# Mutations in a minibinder against an L,D-transpeptidase domain protein

The target, an L,D-TPase catalytic domain-containing protein from Pseudomonadota: MSRTALKMIDVRRKPGHRSRGQLIAGQMVLHCALGKGGITAFKREGDGGTPLARMRLLYGFKRPDKRVIAPTGLNLRALRRADGWCEVGNDRNYNRMVRIPYGASHETMWRKDDLYDICIVMDWNIKPRRRSGGSAIFFHLARPGYTHTEGCIALNRRDMDRLLPFLSPETVIRVLR

The starting binder, 68 residues long: DEEERRRLNALDPETLEDVIENFEDLADDGDYELVEAEAKFMAKESENPAIKEKAQVLAEEVEEKKAQ

The site was mostly loops, with arginines surrounding the target's nonpolar A41, F42 and L52. Binder residues L8, L11, V19, F41 and M42 gathered around target F42. The binder's first helix hydrogen-bonded to target G37 and T40, while acidic binder side chains paired with target R18, R54, R130, R174 and R177.

All structures and binding outcomes here were computed predictions, and none was measured. Each design was compared with its parent, the best sequence up to that point.

1. L11→D gave a large predicted loss. In the loop after the binder's first helix, the leucine had rested against target F42 and R44, and the mutant could not be placed reliably. Although aspartate can pair with arginine, a short, charged group was probably a poor substitute beside the phenyl ring.

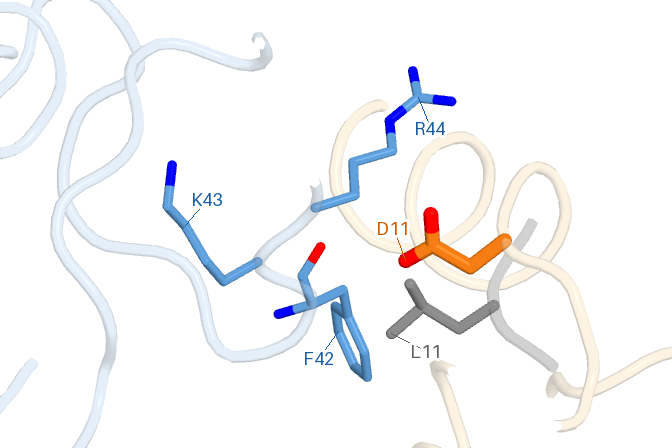
L11→D beside target F42, K43 and R44, with the old side chain gray, the new one orange and target residues blue. Dashes in these pictures mark polar contacts in a single prediction; the discussion ignores those that don't recur across predictions.

2. E4→G was predicted to bind far worse. This first-helix glutamate had hydrogen-bonded to target T40 and formed a salt bridge with target R177. No dependable binding mode emerged with glycine, which removes the whole side chain and also tends to loosen a helix.

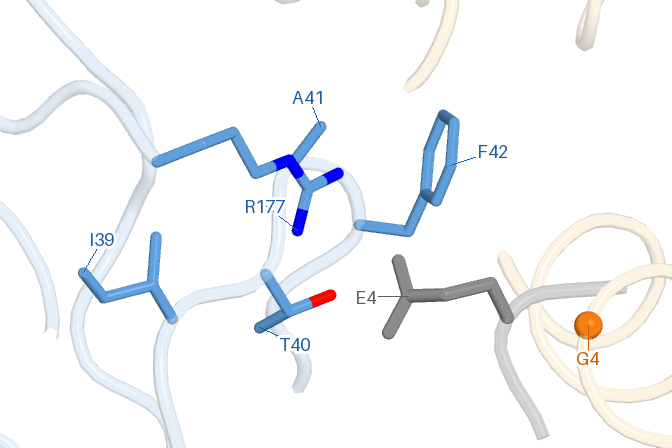
E4→G laid onto the parent's pose, near target T40, F42 and R177.

3. E4→A was predicted to destabilize the complex severely, again leaving its geometry uncertain. Alanine favors helices, so the two results together suggested that the missing glutamate contacts mattered more than backbone flexibility.

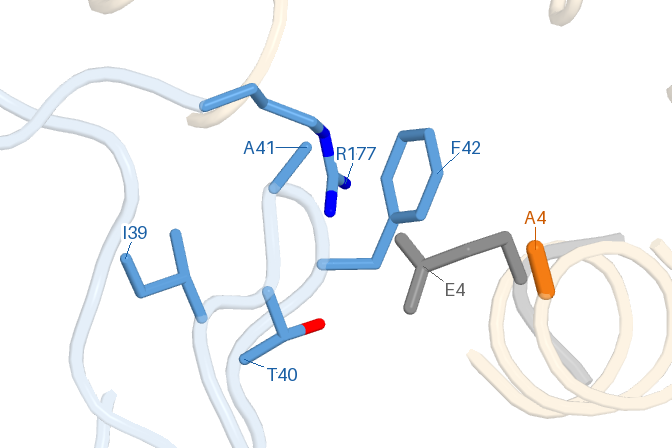
E4→A with target T40, F42 and R177.

4. D29→Q + E38→D produced a predicted loss. Binder D29, in the second helix, had paired with target R54, and binder E38, in the third, with target R177. Neutralizing one acid and shortening the other could have weakened either salt bridge, but the pose was unreliable and the two effects could not be separated.

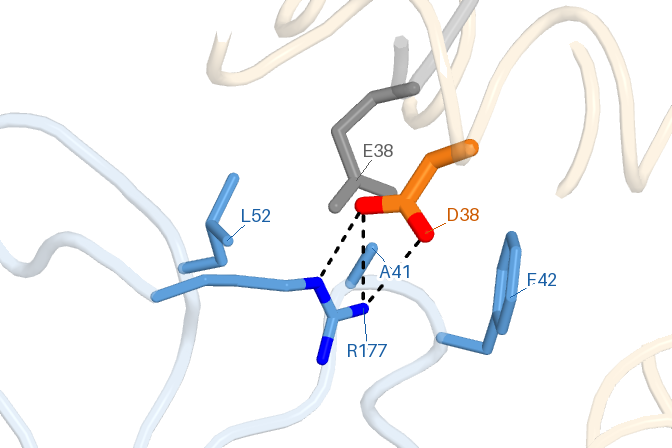
E38→D among target A41, F42, L52 and R177.

5. F23→M led to a steep predicted loss. The second-helix phenylalanine had lain against target A41. A flexible methionine may have filled that space poorly, though there was no trustworthy complex in which to check this.

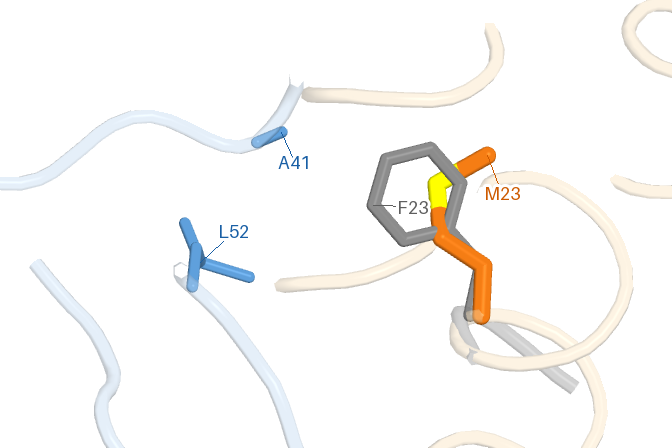
F23→M superimposed on the parent's pose, beside target A41 and L52.

6. D31→V was predicted to bind far better and became the parent. The aspartate, in the loop between the second and third helices, had formed a salt bridge with target R174, whereas valine only grazed target R174 and L176. Binder D29 took over the pairing with R174, and binder E14 gained one with target R130. Removing one of two nearby acids may have eased repulsion while leaving the arginine a partner.

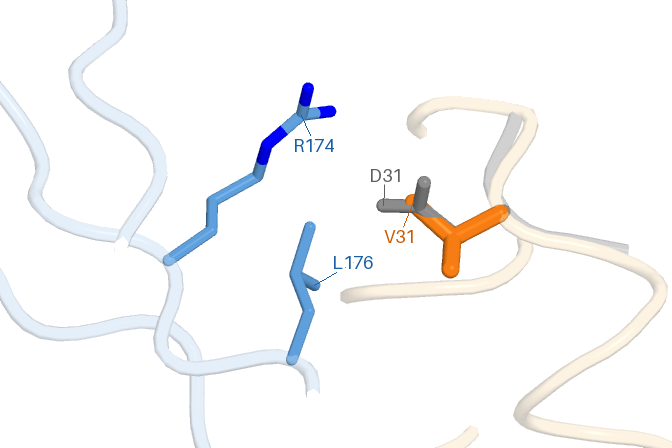
D31→V next to target R174 and L176.

7. D18→Q brought a predicted gain and was carried forward. On the second helix, a salt bridge to target R130 gave way to a hydrogen bond and packing with the same arginine, and binder D25 came against target R54. The longer, neutral side chain apparently fitted well enough to make up for the lost charge.

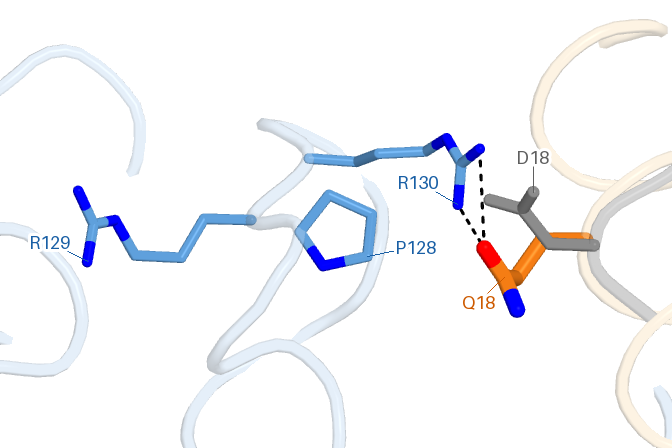
D18→Q alongside target P128, R129 and R130.

8. E38→K was predicted to destabilize the complex strongly. The glutamate had touched target L52 and paired with target R177, while lysine lay against target A41 instead. Binder E4 also lost its bridge to R177. The likely cause was a positive charge placed where the arginine had been met by a negative one.

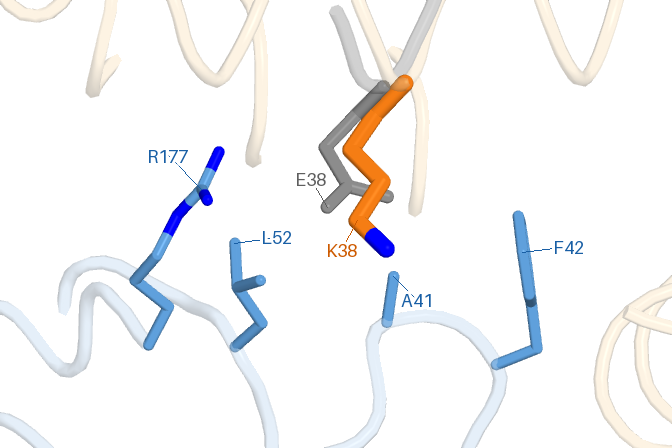
E38→K with target A41, F42, L52 and R177.

9. D25→G left predicted binding about the same and was not kept. Packing between this second-helix position and target R54 nearly vanished, but binder N22 now met that arginine and hydrogen-bonded to its backbone, perhaps compensating. The bridge from binder E4 to target R177 disappeared here too, suggesting that it was dispensable.

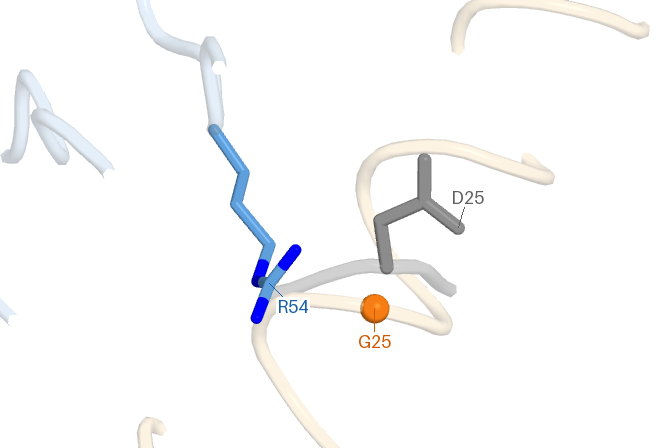
D25→G beside target R54.

10. E38→W resulted in a large predicted loss. The indole reached target A41, F42 and L52 but could not replace the salt bridge to target R177. Hydrogen bonds from binder E4 to target T40 and from binder R7 to target G37 also went. As with lysine, losing the acid probably mattered, and the bulk may have displaced the first helix.

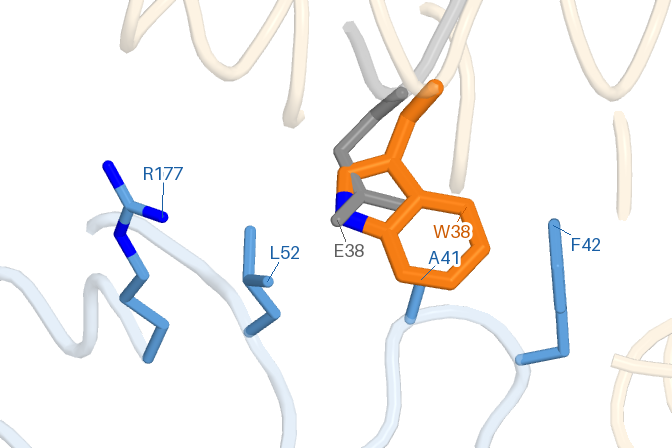
E38→W among target A41, F42, L52 and R177.

11. L26→M was predicted to bind worse. This second-helix side chain stayed on target A53 and R54 but exchanged target R174 for L52. Polar contacts shifted as well: binder R7 gained a salt bridge to target D47 and lost its bond to target G37, while binder Q18 lost its bond to target R130. Branched leucine may have seated the helix better against the target's strands.

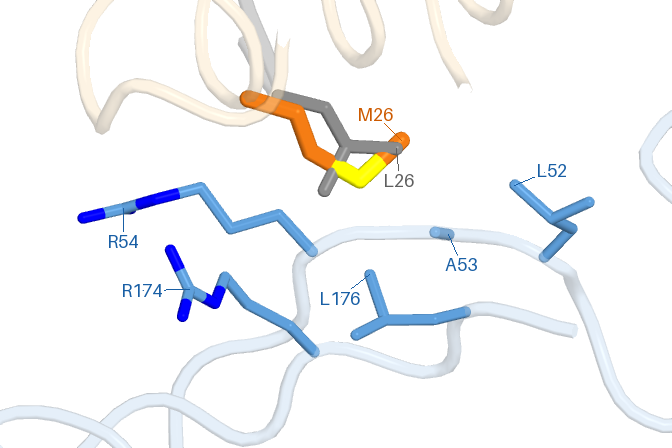
L26→M facing target L52, A53, R54 and R174.

12. T15→G + F23→L was predicted to stabilize the complex, and both second-helix mutations entered the parent. Position 15 gave up a hydrogen bond to target S132, and leucine only brushed target L52 where phenylalanine had contacted both A41 and L52. Meanwhile, binder E4 and R7 closed onto target F42. Smaller side chains may have let the binder settle differently, but neither mutation could be credited alone, and the earlier methionine result argued against a simple size rule at 23.

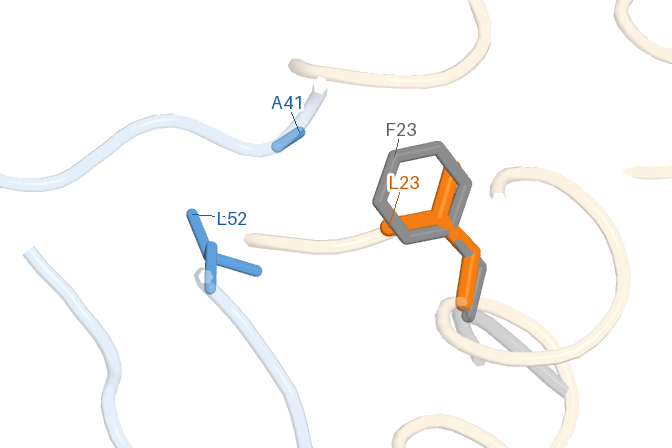
F23→L near target A41 and L52.

13. E14→W + E38→W was predicted to bind much worse. At position 14 in the second helix, tryptophan lay against target R130 as glutamate had. At 38 it again removed the bridge to target R177, and the same first-helix hydrogen bonds were lost. Since E38→W had been costly alone, it probably sufficed to explain this result.

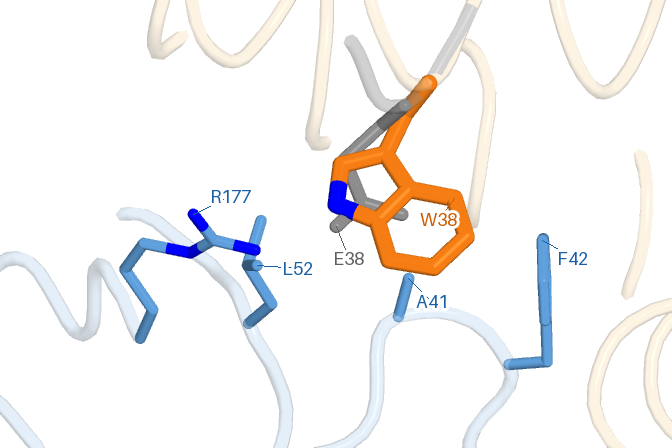
E38→W in the double mutant, with target A41, F42, L52 and R177.

14. L11→F caused a heavy predicted loss. The ring kept contact with target F42 and R44 and added K43, but binder A10 came away from target R44, and binder Q18 from target R130. These small changes did not fully explain the size of the loss. Taken with aspartate, the result suggested that leucine's shape mattered as well as its hydrophobicity.

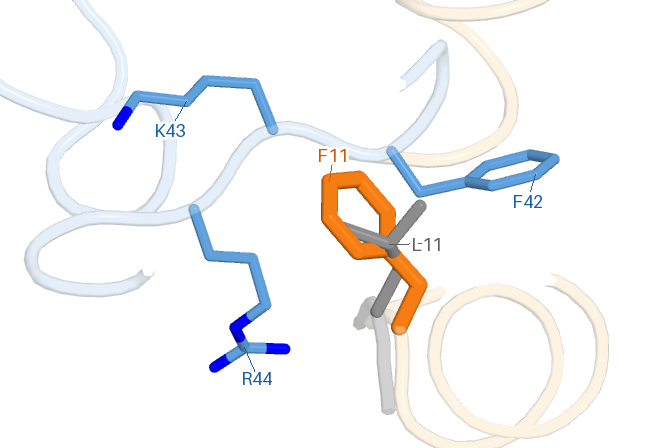
L11→F beside target F42, K43 and R44.

15. L8→E was predicted to destabilize the complex. The first-helix side chain still reached target F42, although binder D12 lost a hydrogen bond to target S132. Replacing hydrocarbon with a carboxylate beside the ring probably carried a cost in lost hydration.

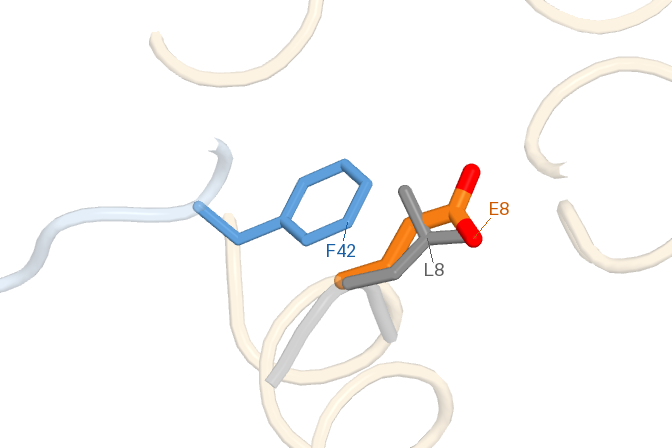
L8→E next to target F42.

16. V19→W + D25→Q showed a large predicted loss. From the second helix, valine had touched target A41 and F42. Tryptophan also reached target K43, P51, L52 and W124 and hydrogen-bonded to the A41 backbone, while binder R7 left target F42. Glutamine at 25 stayed on target R54. Crowding by the indole seemed the likelier cause, though neither mutation was tested alone.

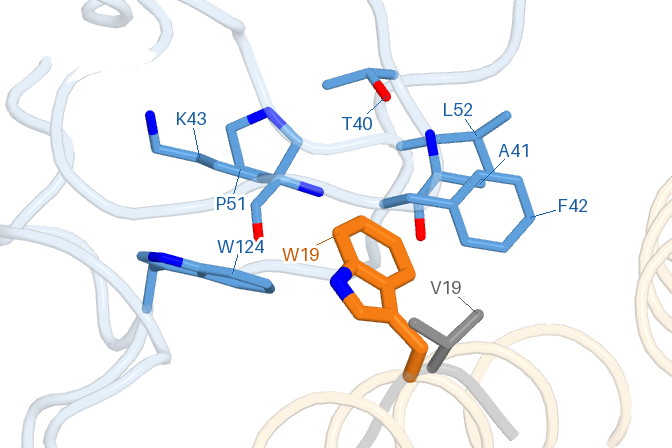
V19→W among target A41, F42, K43, P51, L52 and W124.

17. R7→E + L26→P was predicted to bind far worse, with no reliable placement on the target. Binder R7 had hydrogen-bonded to target G37 and T40, and binder L26 had covered target A53, R54 and R174. Glutamate lacks arginine's hydrogen-bond donors and proline disrupts helices, so either could have been responsible.

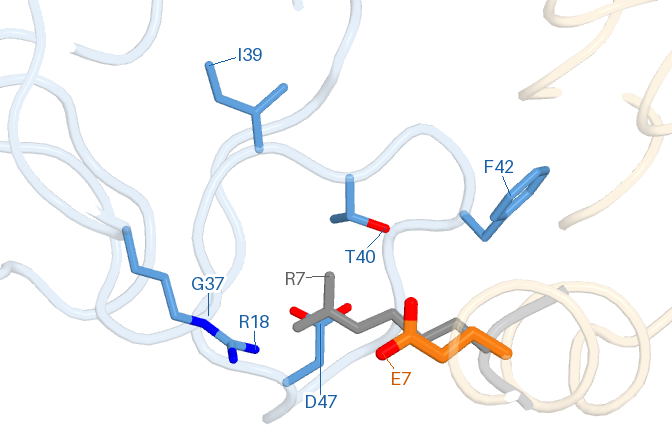
R7→E near target R18, G37, T40, F42 and D47.

18. V19→A made little difference to predicted binding, and the parent was retained. Alanine lost contact with target A41 but still met target F42, which suggested that a small nonpolar group was enough here.

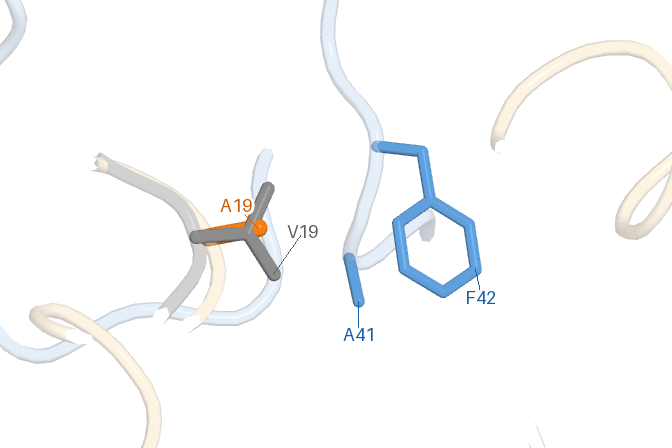
V19→A with target A41 and F42.

The best overall was design 12, which carried T15→G + D18→Q + F23→L + D31→V and was predicted to bind far better than the start.

Its sequence: DEEERRRLNALDPEGLEQVIENLEDLADDGVYELVEAEAKFMAKESENPAIKEKAQVLAEEVEEKKAQ

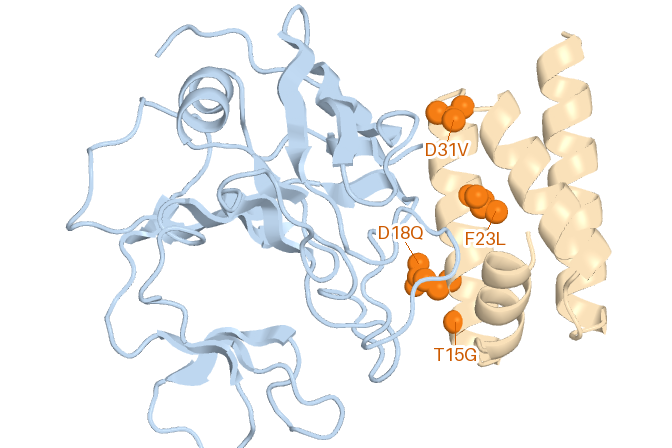
The final complex, with the target pale blue, the binder pale orange and side chains that differ from the start as orange spheres.

Overall, the predictions favored a closely fitted nonpolar surface around target F42. On the binder, that meant leucines at 8 and 11 and valine or alanine at 19, supported by F41 and M42, which were never varied. Acids at 8 or 11 were disfavored, as were designs with new aromatic rings at 11, 19 or 38, even when the rings touched more of the target.

Around this core, the favored binder kept E4 and R7 for hydrogen bonds to the target's G37–T40 loop, E38 opposite target R177, and L26 and D29 against target R54 and R174. Stripping the side chain at 4 and removing the charge at 38 were both predicted to be very costly.

Despite the target's many arginines, an acid was not always preferred: the predictions favored glutamine at binder position 18 and, most clearly, valine at 31, and they tolerated glycine at 25. Glycine at 15 and leucine at 23 were supported only as a pair, while methionine at either 23 or 26 was predicted to bind worse.